# A helical minibinder against janus-A

The starting design is a 91-residue minibinder that rests its second and third helices against sex-regulated protein janus-A from Polyphaga. Structures and changes in binding are all computed here, not measured.

Target: MIRAAATASQQLRKMASSAIPQIKNVDIDPRGTFKYILIKVSCPDSDGKFEDKLIVRGYAECGYHSDINDKVTDELQALKSSKVIKDWRSKVLGGGRIKHDPGAKTINVYGYSQGFGKADHELSVDIIKTQYPSYQITWSDEGY

Starting binder: LPEPTLEELEAWFYEALAEIERIVQRQRAAGPGGKPEARQQLEQLQQEILAASSQAIAAAGREPATGLSARLLIVAHEARKQVREELRKLQ

Binder Ile57, in helix 2, packs against target Asp126, Lys129 and Thr130. In helix 3, Ile74 meets target Leu54, while His77 hydrogen-bonds to target Asp120 and leans on it, Glu122 and Leu123. Salt bridges join binder Arg80 to target Glu122 and Asp126, Lys81 to Asp120, and Arg84 to Glu122.

Each trial makes replacements in the incumbent, the best binder so far, and is compared with it.

## Along the target helix

Should we consider Leu73Met a downgrade? No, it is predicted to be a lateral move. Leu73, in helix 3, only grazes target Leu123, Asp126, Ile127 and Thr130. Flexible methionine settles against Asp126 and Ile127, and the binder shifts, bringing its Ala70 against target Asp52 and its Arg80 against Glu122. The added contact earns nothing, so leucine stays.

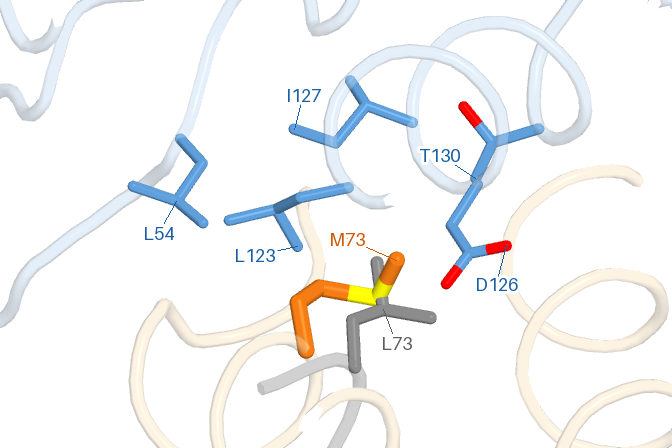
Leu73Met near target Leu123, Asp126 and Ile127, with the old side chain gray, the new one orange and target residues blue. In every panel, a dashed line is a polar contact in that particular model; the description keeps to bonds found in a majority of the models.

If Ile57Thr were the only difference, would binding remain the same? No, predicted binding falls sharply, and no reliable pose emerges. Threonine is branched like isoleucine but smaller and polar, so it probably covers less of the nonpolar surface offered by target Lys129 and Thr130.

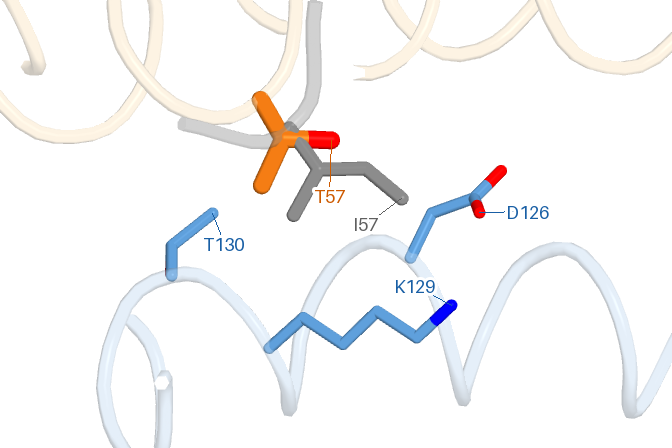
Ile57Thr with target Asp126, Lys129 and Thr130.

## The acidic patch

Are Ala65Val, His77Arg and Arg84Leu tolerated together? No, predicted affinity is lost. Val65, in a binder loop, brushes target Lys53 instead of Ile20 and Pro21. Arg77 forms salt bridges with target Asp120 and Glu122 but gives up histidine's hydrogen bond and its Leu123 contact. Leu84 cannot keep the bridge to Glu122. Any of these might contribute.

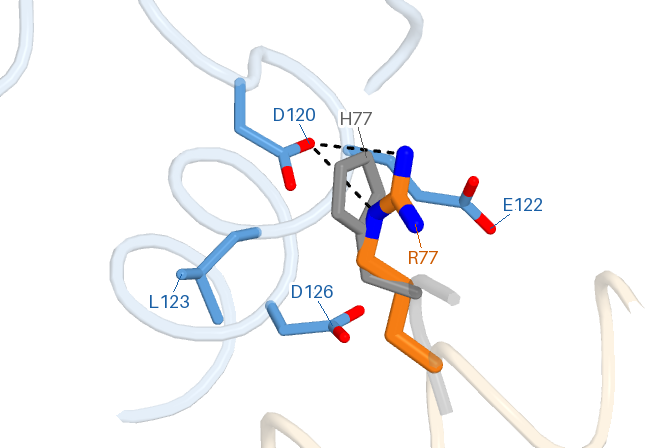
His77Arg with target Asp120, Glu122 and Leu123.

Which binds more tightly, the incumbent or a variant with Glu7Leu, His77Leu and Arg84Asn? The incumbent, by prediction. In helix 1, Leu7 packs against target Leu12, where glutamate only grazed Gln11. Leu77 still meets target Glu122 and Leu123 but cannot hydrogen-bond to Asp120, and Asn84 loses the Glu122 bridge. Removing polar partners from these acids plausibly costs more than the new contact returns.

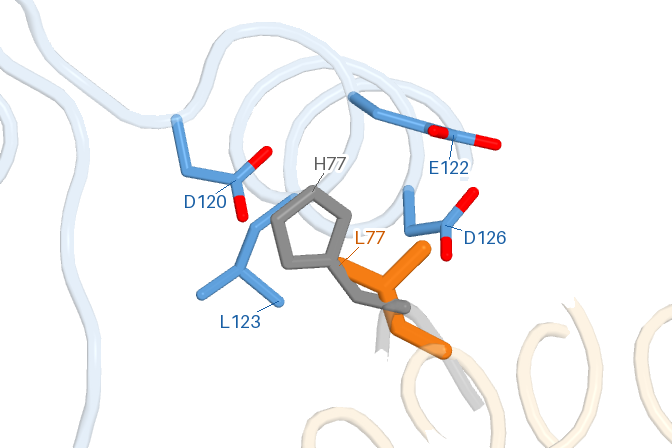
His77Leu with target Asp120, Glu122 and Leu123.

## Helix 2 and the following loop

Does Ala60Ile weaken or strengthen the grip? It strengthens the predicted grip. Alanine scarcely reaches target Thr130, whereas isoleucine packs against it, probably covering its methyl group with nonpolar surface. The binder also shifts, putting Ala70 against target Asp52. This variant becomes the incumbent.

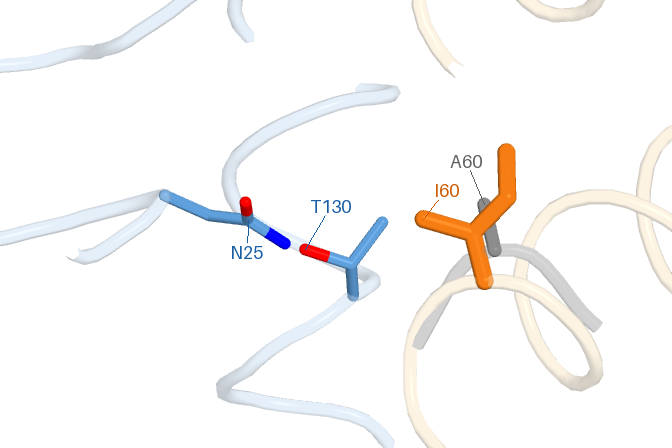
Ala60Ile with target Asn25 and Thr130.

What does Ile57Met do to affinity? It lowers predicted affinity greatly. Methionine keeps target Asp126 and Lys129 but loses Thr130, and the pose moves. Since threonine also fares badly, the site seems to need both isoleucine's nonpolar bulk and its compact, branched shape.

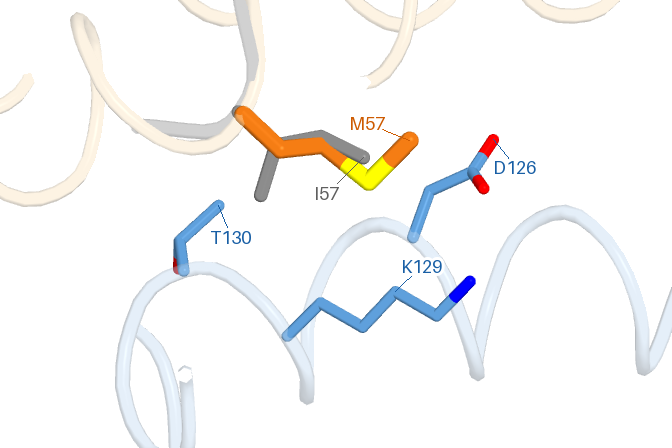
Ile57Met with target Asp126, Lys129 and Thr130.

Is Ala65Ser a step down? No, the prediction is essentially level. In the incumbent, this loop alanine lies against target Lys53, while serine lies against Pro21. A small residue here can apparently exchange partners at little cost. Alanine stays.

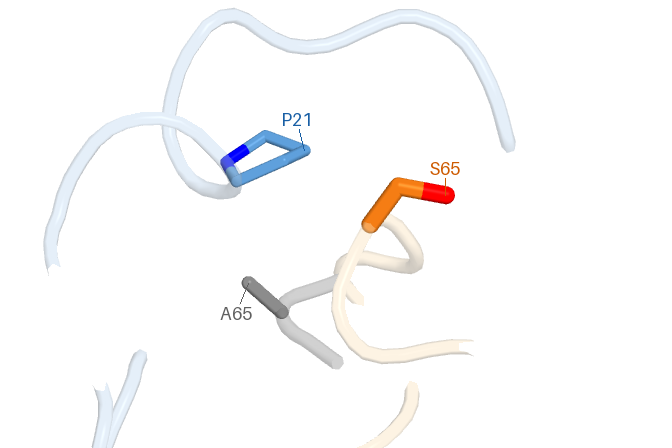
Ala65Ser near target Pro21, with the old binder laid onto the new pose.

Would binding hold with Ile60Asn alone? No, it is predicted to drop steeply. Asparagine still packs against target Thr130, so contact alone is not enough. The likely difference is chemistry: an amide is costly to remove from water unless it finds hydrogen-bond partners.

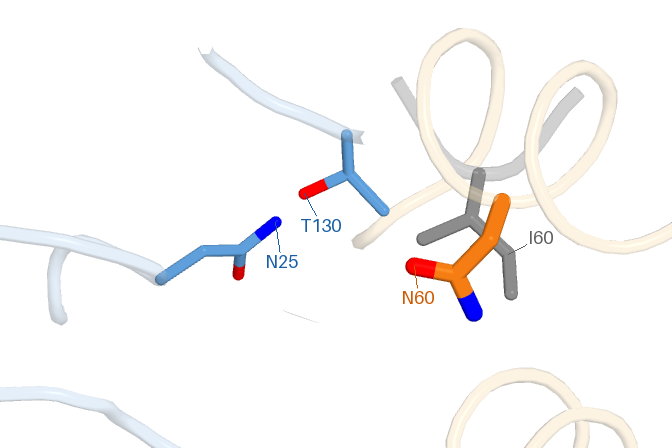
Ile60Asn with target Asn25 and Thr130.

## The face of helix 3

Can the binder take Ile74Phe, His77Tyr and Arg80Tyr without losing affinity? No, the predicted loss is large, with no dependable pose. These aromatic rings replace the residues that meet target Leu54, hydrogen-bond to Asp120, and bridge to Glu122 and Asp126. Crowding and lost charge are both plausible causes, but we cannot single out one replacement.

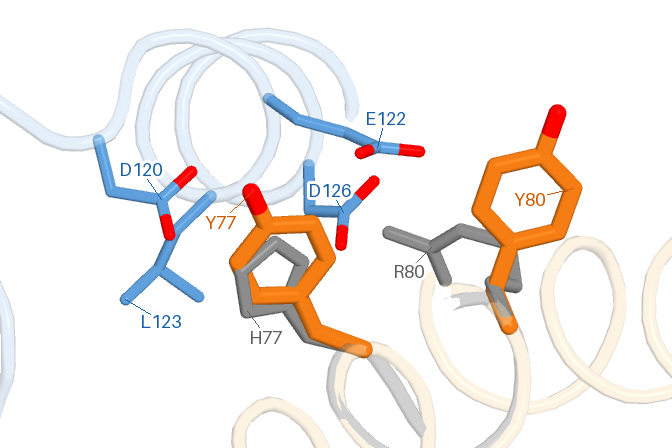
His77Tyr and Arg80Tyr, laid onto the earlier design's pose, near target Asp120, Glu122 and Asp126.

Compare His77Arg alone with the incumbent: which binds more tightly? Neither, as their predictions look equivalent. Arginine gains salt bridges to target Asp120 and Glu122 but loses the hydrogen bond and the Leu123 contact, while binder Lys81 loses its own bridge to Asp120. The gains and losses seem to cancel, and histidine stays.

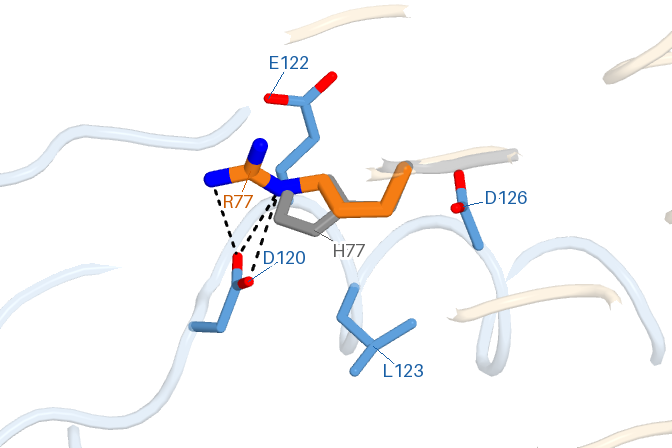
His77Arg near target Asp120 and Glu122, with the old binder laid onto the new pose.

Do Gln25Ala, Ser69Asp and Ile74Leu together loosen or tighten the grip? They are predicted to tighten it. Position 25 in helix 1 and position 69 in helix 3 make no lasting target contact before or after. Leu74 packs against target Leu54, as isoleucine did, though the pose shifts. The contacts do not show which replacement helps, and all three enter the incumbent.

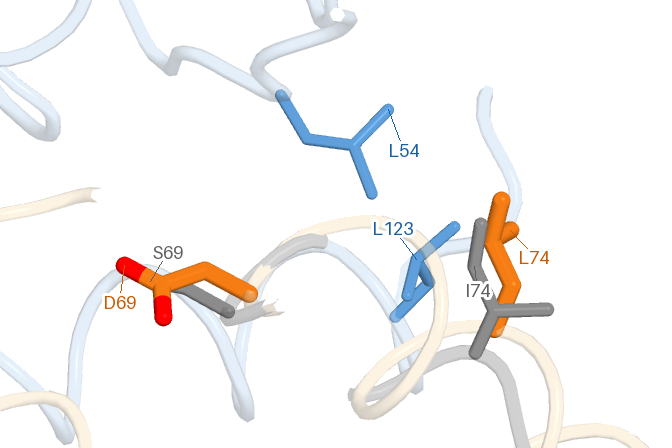
Ile74Leu and Ser69Asp with target Leu54 and Leu123.

What does His77Arg do in this new incumbent? It lowers predicted affinity. Arginine again bridges to target Asp120 and Glu122 at the expense of the hydrogen bond, the Leu123 contact and binder Lys81's bridge. Nearly the same exchange was neutral earlier, and the contacts do not explain the difference. In neither setting does the extra charge beat histidine.

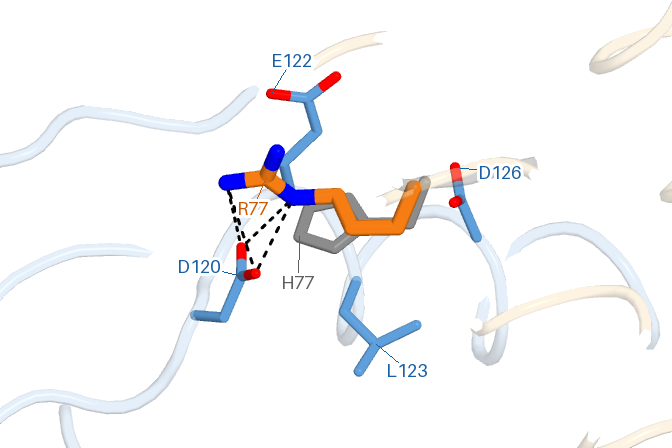
His77Arg with target Asp120, Glu122 and Leu123.

## Around the rim of the interface

Is the combination of Ala65Met, Leu73Val and Arg84Gly a downgrade? Yes, a severe one by prediction, leaving no trustworthy pose. Methionine adds bulk where alanine now rests on target Ile20, and valine shortens a side chain that only skims the target. Glycine removes the bridge to target Glu122 and may destabilize helix 3. Their separate effects are unknown.

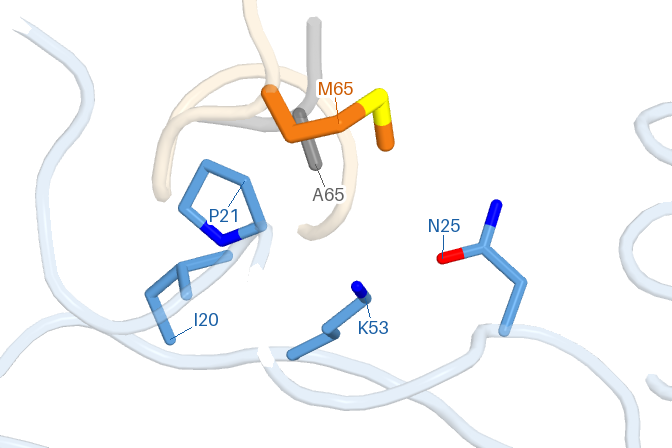
Ala65Met, laid onto the earlier design's pose, near target Ile20, Pro21 and Lys53.

With only Ala59Lys changed, would binding stay the same? No, it is predicted to increase. Neither residue at this helix 2 position makes a lasting target contact, so the contacts offer no explanation. A longer-range attraction to the target's acids is possible, but only a guess. Lys59 joins the incumbent.

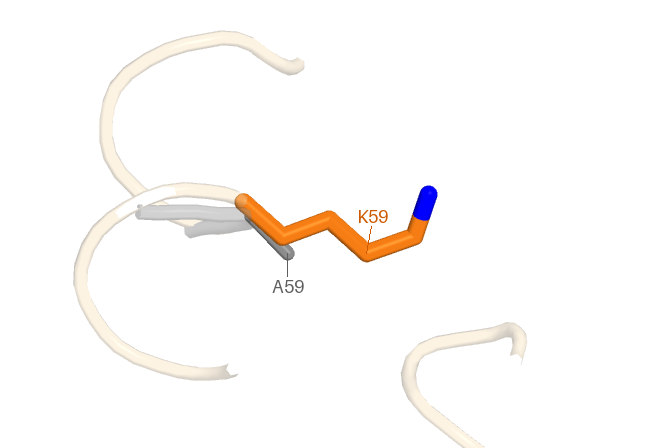
Ala59Lys, with no target residue close enough to be drawn.

Is Leu73Phe tolerated? Yes, with predicted affinity about unchanged. Leucine lightly touches target Leu54, Leu123, Asp126 and Ile127, while the larger ring packs against Leu54, Asp126, Ile127 and Thr130. As with methionine, there seems to be room but no reward for filling it. Leucine stays.

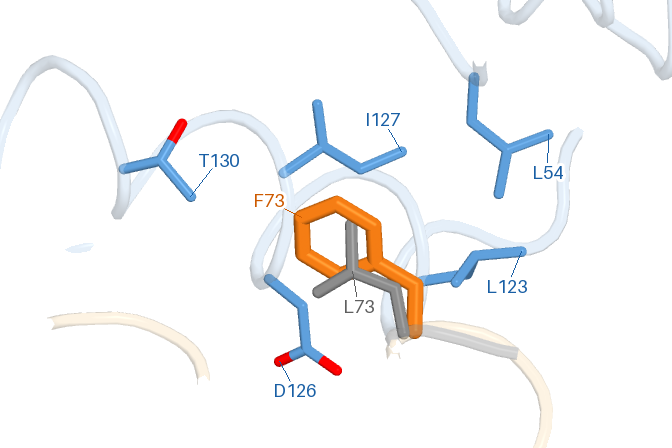
Leu73Phe with target Leu54, Asp126, Ile127 and Thr130.

## Packing against the target's helix and strand

Which holds the target better, the incumbent or a variant with Ile57Tyr, Ala65Leu and Lys81Met? The incumbent, by a wide predicted margin. Tyr57 gains a hydrogen bond to target Asp126 but, like methionine, loses Thr130. Leu65 meets target Pro21 instead of Ile20, and uncharged Met81 gives up the Asp120 bridge. Binder Ala70 also leaves target Asp52 and Leu54, and His77 stops packing against Asp120. The result fits the sensitivity of position 57, though the other replacements may share the blame.

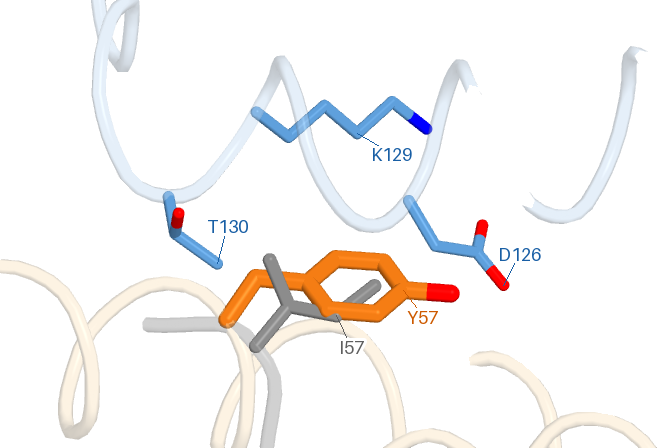
Ile57Tyr with target Asp126, Lys129 and Thr130.

Does the reversal Leu74Ile weaken or strengthen the grip? It weakens the predicted grip. Both isomers pack against target Leu54, but with isoleucine, binder Ala70 loses its contact there. Leucine branches farther from the backbone, which may let helix 3 sit better on the target strand. This suggests that Ile74Leu contributed to the earlier three-replacement gain, and Leu74 stays.

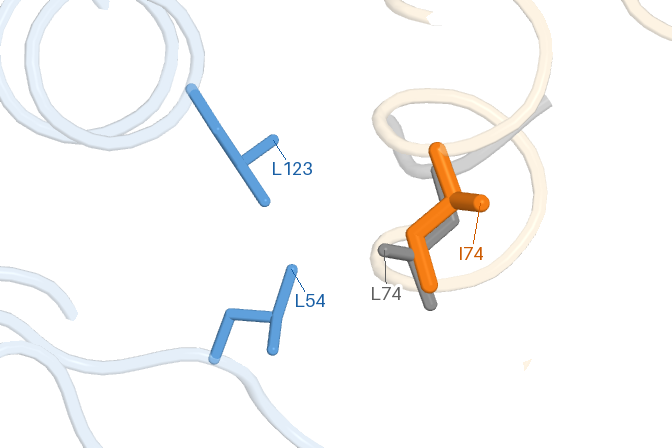
Leu74Ile with target Leu54 and Leu123.

## What janus-A asks of a binder

The best design carries Gln25Ala, Ala59Lys, Ala60Ile, Ser69Asp and Ile74Leu. It is predicted to bind far better than the starting design, with a confidently modelled interface.

Final binder: LPEPTLEELEAWFYEALAEIERIVARQRAAGPGGKPEARQQLEQLQQEILAASSQAIAKIGREPATGLDARLLLVAHEARKQVREELRKLQ

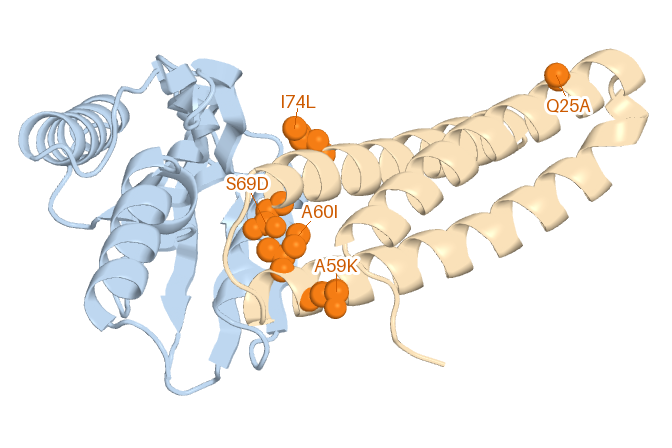
The final complex, with the target pale blue, the binder pale orange and side chains that differ from the start as orange spheres.

The predictions favor branched, nonpolar side chains against the target helix: binder Ile57 across Asp126, Lys129 and Thr130, and Ile60 on Thr130. On the target strand, they favor binder Leu74 against Leu54, with small Ala70 lying along Asp52, Lys53 and Leu54.

At the acidic patch, they favor keeping binder His77 hydrogen-bonded to target Asp120, with Arg80, Lys81 and Arg84 pairing with Asp120, Glu122 and Asp126. Every variant that replaces one of those three basic residues fares worse, although each also carries other replacements. Binder position 73 accepts leucine, methionine or phenylalanine, position 65 accepts alanine or serine, and Lys59 is favored without a lasting contact.

The predictions argue against threonine or methionine at binder position 57, asparagine at 60, and loading helix 3 with several aromatic rings at once. They also give no reason to prefer a side chain merely because it adds contacts or salt bridges.